# Fitting an antibody to a YgiT-type zinc finger protein

On a helix of this bacterial YgiT-type zinc finger protein sits a tyrosine where tryptophans from an antibody's third heavy-chain loop converge. Around it, helices and loops present a mix of hydrophobic and charged side chains.

The target sequence: MTKPCSKCKGEMSMQILDPFHGEEGDLKLSVQQMPSLICSQGHKRFIHIEFAAQLMDLMASPETFSSIPGAAKKGLFRKHYHCPGCDVELPASPTGRETLEVVADLSNAEPFKVVIEVPVFQCSGCGKVSIHSAEESGRLAFKATEHAYRSIDIHPT

The starting antibody Fv: VH: QVQLKQSGAELMKPGASVKISCKATGYISRNDASEWVKQRPGHGLEWIGEILPRNGDTNYNEKFKGKATLTADTSSNTAYMQLSSLTSEDSAVYYCARSVLVWGWYSWKYVILFWGQGTSVTVSS VL: DIQLTQSPASLSASVGETVTITCRASGNEDIFIAWYQQKQGKSPQLLVYNNDILADGVPSRFSGSGSGTQYSLKINSLQPEDFGNYYCQHITISPSTFGGGTKLELK

Here is the predicted structure of the unmutated complex.
């Protein structure tokens, strides 16, 4: 027996969601095949109390972005980002996006995927791509995930 | 499942200090908070304060400012509470607990989900 | 600071009865609360959070409700294992104040 829906009190069943999306700044993400509890009126609930926060831990984790090198930060009062390899100042705006596929293997849940389009900066000197930092990308992904939760109106179990 | 193991009972003299440890095992979220709660016989539960182990930020119940000091060691997943200048009023069971972030109604809230077994502190007169 | 006043302070009831425990908040705004059960000699356990959401593994005979300044925990068809102490707690982005507690005793 599943818990009753906290809004309408109807029975809920576990279902796999259609892809849903979030954005923050130039970072975009798509949550694919996430399990959810859904009642007959379409109210969506996380499948357990820790679920939302576990996904946010993954999205904000520095390890999530570790495959893309971070820039060198310079400047006393304003941040200036330089290529970590050749020290040329990076473009002010992202030059593209790099796609990261993240497997979300959360406790007591079937694994699902988050596809993240991470804004990157290509060095004009050597052509390598970097992010500003894993911390900044994590902050963007955290906020983008919040927006994704809002876009489907999902709430606590 | 997170499990919280607290250090053992303490028998203390007035004016001393005591440090209680709380080791977490299981899934350890970067955004969990470590909570501390006092319970004297007949007085219910009193929230002492919290510490976010990731960055060391603390928030204290005003009643316990100056009495309790919260610290954490993320490398060992252990939180600590030190009680200073002990008096008989400090004799109690002290719980550590772990609060988790819950996304609900478009905002984050911390909810205490996991509790330690309690540490009895007795201050002799 | 938000103060929480629980009532009654103690309550005697029989197995099979339905009881309601209340938690009144100072202030005028809607708040979020959690409810905890503590059996004698044990640590507290979460029952309800965000006013009306049952924690995992909590029987459906428990329910939470409320808005504004008054919040309630209802226990339908009391079971022997339901006797003990119950506490409400104000929850925000940071847990804080507990209510004074309600002792539920077997009549």
């Amino acid at each position: 027996m599943t818990k009753p829906c906290s809004k309408c009190k109807g029975e809920m069943s576990m279902q796999i969601l259609d892809p849903f999306h979030g954005e923050e700044g130039d970072l975009k993400l798509s949550v694919q095949q996430m399990p959810s509890l859904i009642c007959s009126q379409g109210h969506k609930r996380f499948i357990h109390i820790e679920f939302a926060a576990q996904l946010m831990d993954l999205m904000a984790s520095p390890e999530t972005f570790s495959s893309i090198p971070g820039a060198a930060k310079k400047g006393l009062f304003r941040k200036h980002y330089h290529c970590p390899g050749c020290d040329v100042e990076l473009p002010a705006s992202p030059t593209g996006r790099e796609t990261l596929e993240v497997v979300a293997d959360l406790s007591n849940a079937e694994p699902f995927k988050v596809v993240i389009e991470v804004p990157v900066f290509q060095c004009s000197g050597c052509g390598k791509v970097s992010i500003h930092s894993a911390e900044e990308s994590g902050r963007l992904a955290f906020k983008a995930t919040e927006h994704a939760y809002r876009s489907i109106d999902i709430h606590p179990t | 499942q997170v499990q919280l193991k607290q250090s053992g009972a303490e028998l203390m003299k007035p004016g001393a200090s005591v440090k209680i440890s709380c080791k977490a095992t299981g899934y350890i979220s970067r955004n969990d908070a470590s909570e501390w709660v006092k319970q004297r016989p007949g007085h219910g539960l009193e929230w002492i304060g919290e510490i976010l182990p990731r960055n060391g930020d603390t928030n204290y119940n005003e009643k316990f400012k100056g009495k309790a000091t919260l610290t954490a060691d993320t490398s060992s997943n252990t939180a600590y509470m030190q009680l200073s200048s002990l008096t008989s009023e400090d004799s109690a069971v002290y719980y550590c607990a772990r609060s988790v972030l819950v996304w609900g109604w478009y905002s984050w809230k911390y909810v205490i989900l996991f509790w330690g077994q309690g540490t009895s502190v007795t201050v002799s007169s | 600071d938000i103060q929480l006043t629980q009532s009654p302070a103690s309550l005697s009831a029989s197995v099979g009865e339905t009881v309601t425990i209340t938690c009144r908040a100072s202030g005028n705004e809607d708040i979020f609360i959690a409810w905890y059960q503590q059996k004698q000699g044990k640590s507290p356990q979460l029952l309800v959070y965000n006013n009306d959401i049952l924690a995992d593994g909590v029987p459906s005979r428990f329910s939470g409700s409320g808005s504004g300044t008054q919040y309630s925990l209802k226990i339908n068809s009391l079971q022997p294992e339901d006797f003990g102490n119950y506490y409400c707690q104000h929850i925000t982005i940071s847990p804080s104040t507990f209510g004074g507690g309600t002792k539920l005793e077997l009549k």

All structures and binding effects here are computed, and none is measured. Antibody residues carry HC or LC for heavy or light chain, and unlabelled residues belong to the target. Numbering is sequential along each chain rather than following an antibody scheme. Each variant is compared with the parent sequence, the best design up to that point.

## The CDR-H3 tip and the CDR-L2 flank

With HC Gly104→Ala/Trp105→Gly introduced in CDR-H3, predicted affinity rises. The tryptophan lies against His155 and makes a backbone hydrogen bond to it, whereas the glycine only grazes that area. HC position 104 barely reaches the target either way. HC Tyr27 and HC Tyr106 also lose interactions, so the contacts do not explain the gain. Both replacements enter the parent sequence.

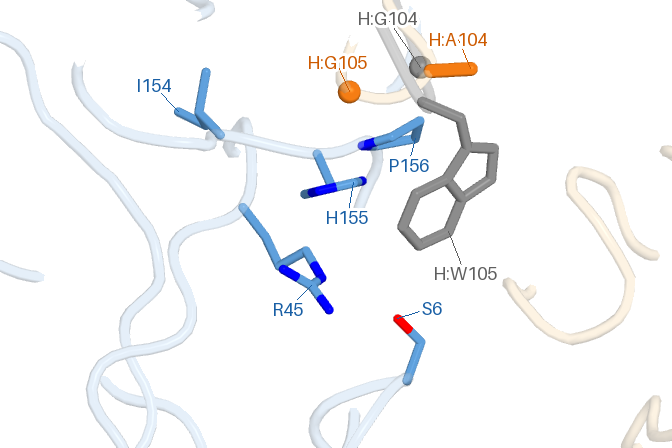
HC Gly104→Ala/Trp105→Gly near Ile154, His155 and Pro156, with old side chains gray, new ones orange and target residues blue. Here and below, any dashes link polar atoms that lie close in one sampled model; the text goes by what most predictions agree on, which may be fewer bonds.

LC Tyr49→Asn/Asp52→Arg is predicted to underperform the parent sequence badly. In the parent, the framework tyrosine rests on the target's Ile49 and Pro156, and the CDR-L2 aspartate forms a salt bridge with Lys9. The variant cannot be placed reliably. Lost aromatic surface and a positive charge facing lysine are both plausible causes.

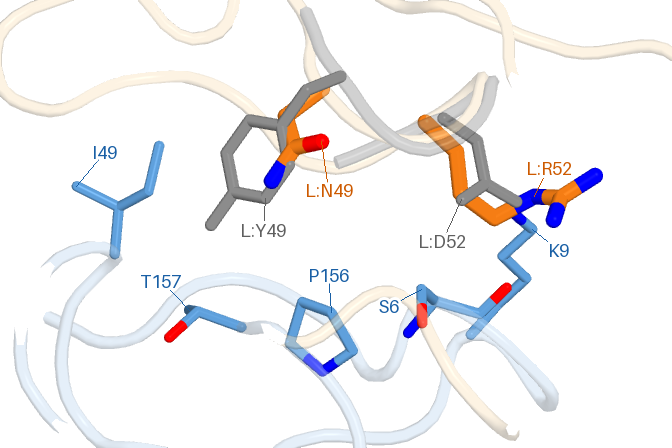
LC Tyr49→Asn/Asp52→Arg, overlaid on the parent's pose, near Lys9, Ile49 and Pro156.

For HC Trp103→Phe/LC Asp52→Glu, the computed verdict is strongly unfavorable. Phenylalanine meets Phe46, Glu146, Tyr149 and Arg150 as tryptophan does, but with a smaller ring. Glutamate keeps the negative charge yet loses the Lys9 salt bridge. Either conservative replacement could be responsible.

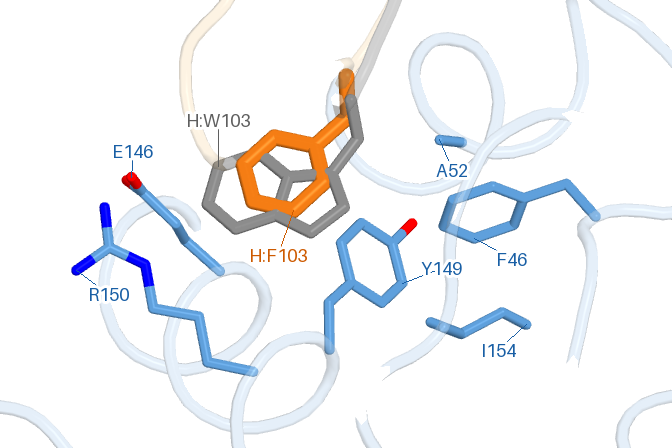
HC Trp103→Phe among Phe46, Glu146, Tyr149 and Arg150.

With LC Ala55→Leu in CDR-L2, modelled affinity goes up. Alanine merely brushes Lys3, while leucine reaches Ile49, and covering that hydrophobic side chain probably accounts for the benefit. Elsewhere, HC Tyr27 regains contact with Gln54 and LC Ile53 leaves Ser6. The leucine is carried forward.

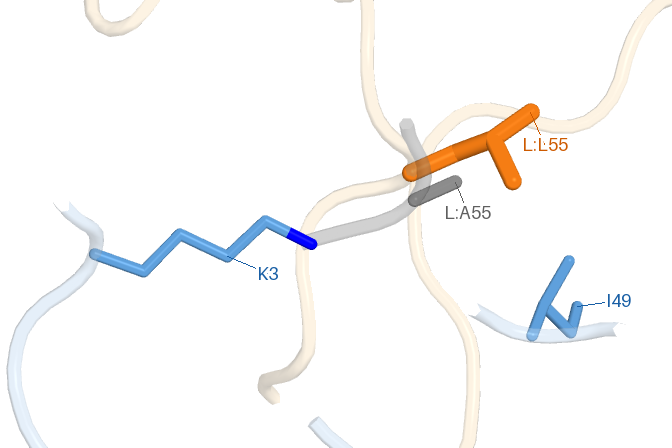
LC Ala55→Leu beside Lys3 and Ile49.

## The heavy chain around the Asp57 helix

HC Ser29→Tyr/Leu113→Val is expected to bind less well than the parent sequence. In CDR-H1, tyrosine trades serine's hydrogen bond to Asp57 for packing and hydrogen bonds with Glu50 and Gln54. In CDR-H3, leucine sits against Ile49 and Glu50, but the shorter valine scarcely reaches Ile49. The new contacts apparently fail to repay those lost.

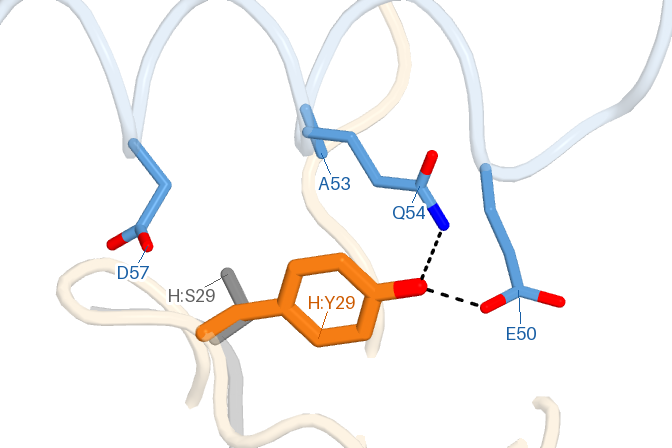
HC Ser29→Tyr facing Glu50, Gln54 and Asp57.

The prediction for HC Leu101→Met/Trp103→Asp is sharply unfavorable. The leucine only skims Ile49 and Ala53, whereas the tryptophan nestles among Phe46, Glu146, Tyr149 and Arg150. No dependable bound arrangement emerges. Swapping a large ring for an acid near Glu146 is the likelier culprit, though the pair does not isolate it.

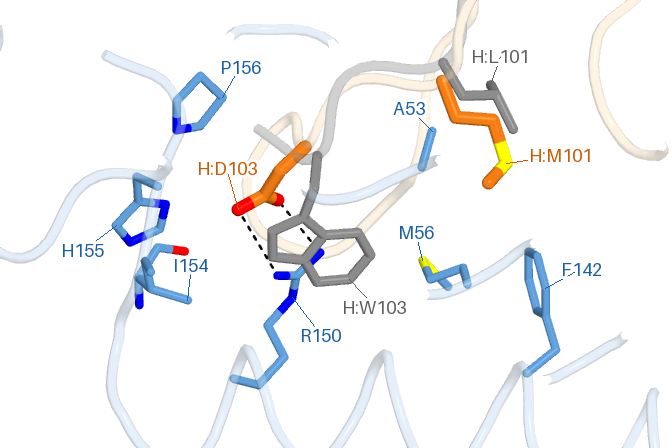
HC Leu101→Met/Trp103→Asp with Ala53, Met56, Phe142 and Arg150.

With HC Ser29→Phe/Arg30→Lys in place, predicted affinity falls steeply. Both original residues hydrogen-bond to Asp57, the arginine through a backbone interaction, and the variant's position on the target is uncertain. Phenylalanine lacks serine's hydroxyl, which may matter beside an aspartate.

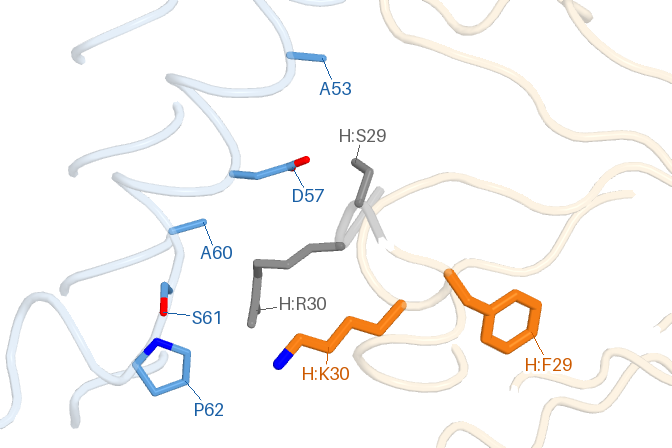
HC Ser29→Phe/Arg30→Lys near Ala53, Asp57 and Ala60.

HC Leu101→Val alone trails the parent sequence by a wide computed margin. Light contact with Ile49 and Ala53 becomes light contact with Ala53 and Met56, too small a shift to explain the loss.

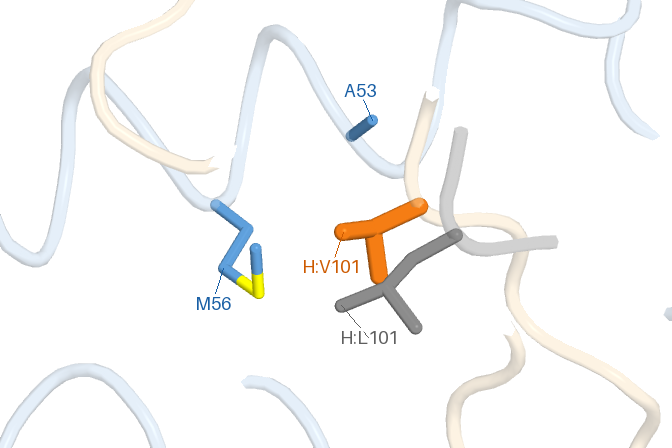
HC Leu101→Val next to Ala53 and Met56.

For HC Leu101→Arg/Tyr106→Asn, the modelled verdict is favorable. Where leucine hardly engages, arginine lies along Ala53 and forms a salt bridge with Asp57, which HC Arg30 releases. Its hydrocarbon stem and charged tip seem well matched to this helix. Asparagine keeps the backbone hydrogen bond to Arg150 and exchanges tyrosine's packing there for further hydrogen bonding. Either replacement may supply the gain, and both are kept.

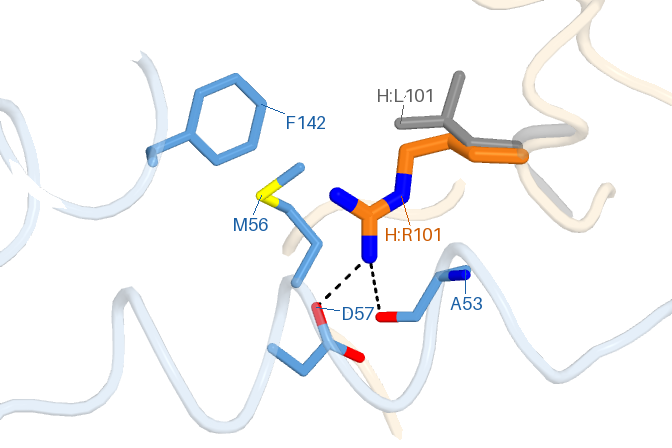
HC Leu101→Arg with Ala53, Met56, Asp57 and Phe142.

## The target's C-terminal tail

With HC Arg30→Lys/Ala104→Thr introduced, expected affinity increases. Neither residue at HC position 30 holds a steady target contact here. Threonine turns alanine's glancing approach to His155 into a backbone hydrogen bond, while HC Tyr27 loses a hydrogen bond to Asp57. Anchoring the tail could explain the improvement, but neither replacement is tested alone. Both join the parent sequence.

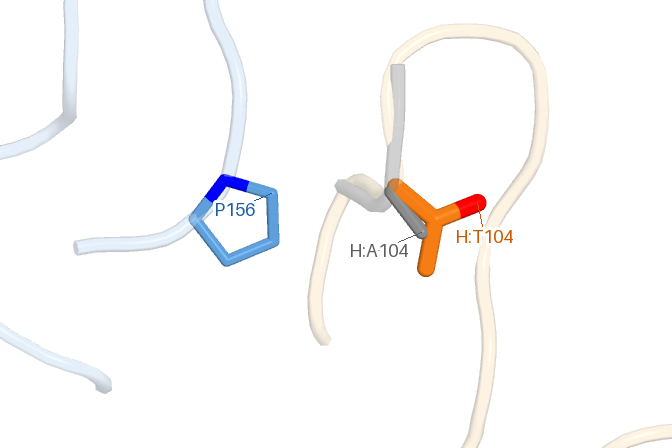
HC Ala104→Thr beside Pro156.

HC Val102→Tyr/LC Asp56→Tyr is predicted to perform much like the parent sequence. The HC tyrosine retains valine's contact with Pro156 but drops Ile49, and the LC tyrosine gives up a salt bridge to Lys3. The contacts do not reveal why these losses are tolerated. The parent stays unchanged.

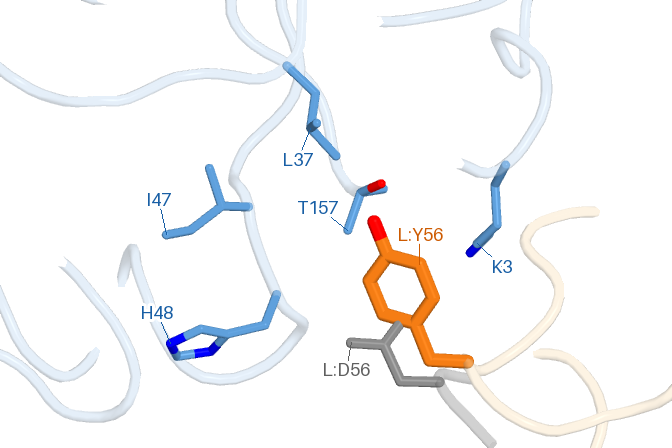
LC Asp56→Tyr near Lys3, Ile47 and His48.

The computed verdict on HC Val102→Asp/Gly105→Glu is heavily unfavorable. In the parent, valine leans on Ile49 and Pro156, while glycine passes close to Arg150, Ile154 and His155. The variant finds no convincing placement. Burying a charge against hydrophobic residues may be costly, as may losing glycine's flexibility.

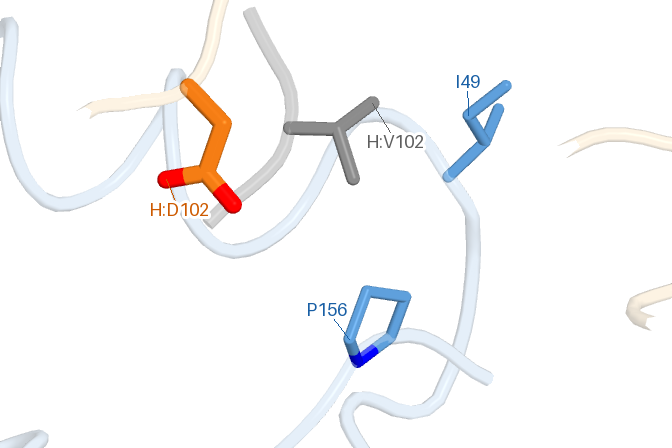
HC Val102→Asp, superimposed on the parent's pose, beside Ile49 and Pro156.

With HC Thr104→Val/LC Tyr49→Leu, predicted affinity drops. Valine settles against Pro156 without the backbone hydrogen bond to His155. The LC leucine also contacts Pro156, whereas tyrosine covers the target's Ile49. HC Val100, HC Arg101 and HC Val102 each lose some packing, suggesting a wider disturbance that new contacts from HC Asn106 and HC Phe114 do not offset.

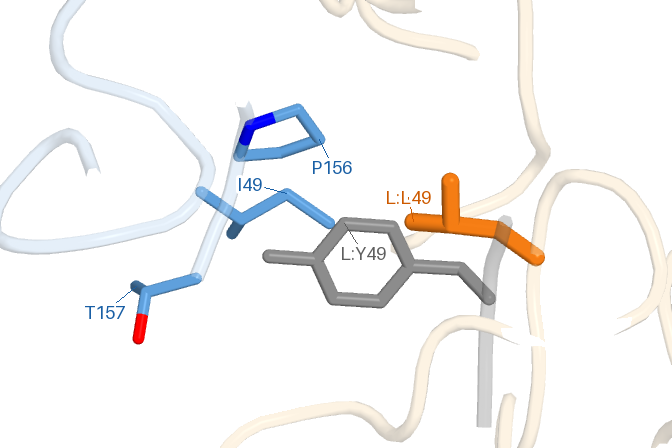
LC Tyr49→Leu with the target's Ile49, Pro156 and Thr157.

## The aromatic patch around Tyr149

HC Trp108→Tyr falls far short of the parent sequence in modelled binding. Tryptophan spans Ala52, Ala53, Met56, Phe142 and Tyr149 and hydrogen-bonds to Glu146. Tyrosine gains a hydrogen bond to the Ala52 backbone but loses Ala53, Tyr149 and Glu146, and the loop's hold on His155 and Pro156 loosens. This lone replacement suggests that bridging these helices takes the larger indole ring.

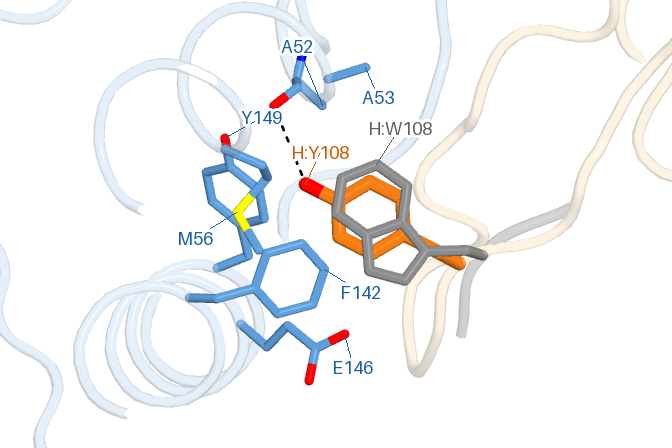
HC Trp108→Tyr among Ala52, Met56, Phe142, Glu146 and Tyr149.

For HC Val100→Tyr/Trp103→Glu, the prediction is very unfavorable. Valine normally contacts Ile49, and tryptophan covers Phe46, Glu146, Tyr149 and Arg150. With no trustworthy structure for the variant, crowding by tyrosine, lost aromatic packing and repulsion from Glu146 all remain possible.

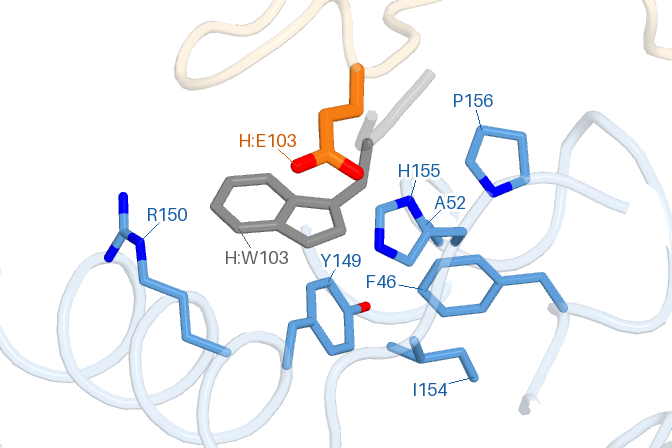
HC Trp103→Glu, overlaid on the parent's pose, near Phe46, Tyr149 and Arg150.

## The whole interface

The best design combines HC Arg30→Lys/Leu101→Arg/Gly104→Thr/Trp105→Gly/Tyr106→Asn with LC Ala55→Leu. It is predicted to bind far better than the starting antibody, with a confidently modelled interface.

Its sequence: VH: QVQLKQSGAELMKPGASVKISCKATGYISKNDASEWVKQRPGHGLEWIGEILPRNGDTNYNEKFKGKATLTADTSSNTAYMQLSSLTSEDSAVYYCARSVRVWTGNSWKYVILFWGQGTSVTVSS VL: DIQLTQSPASLSASVGETVTITCRASGNEDIFIAWYQQKQGKSPQLLVYNNDILLDGVPSRFSGSGSGTQYSLKINSLQPEDFGNYYCQHITISPSTFGGGTKLELK

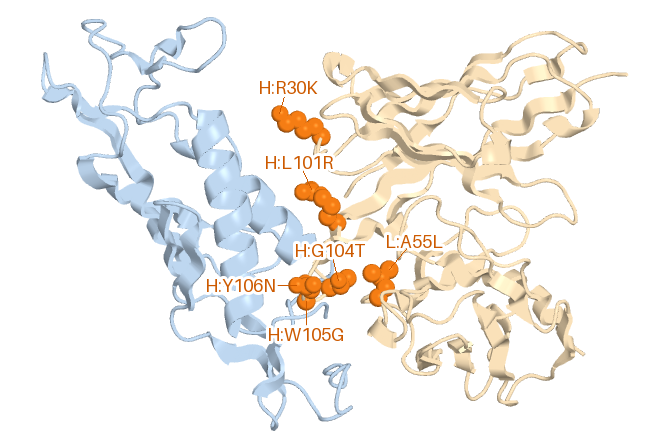
The final complex, with the target pale blue, the antibody pale orange and side chains that differ from the start as orange spheres.

The predictions favor tryptophans at HC positions 103 and 108 against the Tyr149 patch, with the cleaner evidence for HC Trp108. They also favor hydrophobic cover for the target's Ile49, supplied by HC Val100, HC Val102, HC Leu113, LC Tyr49 and LC Leu55.

Around that core, the favored design offers polar partners. HC Ser29, HC Asn31 and HC Arg101 meet Asp57, while LC Asp52 and LC Asp56 pair with Lys9 and Lys3, although the Lys3 bridge appears negotiable. On either side of the small HC Gly105, HC Thr104 and HC Asn106 hydrogen-bond to His155 and Arg150.

The predictions argue against shrinking either core tryptophan or placing valine at HC position 101. Less certainly, because the evidence comes from paired replacements, they disfavor acids at HC positions 102 and 103, aromatic rings at HC position 29, and giving up LC Tyr49 or LC Asp52.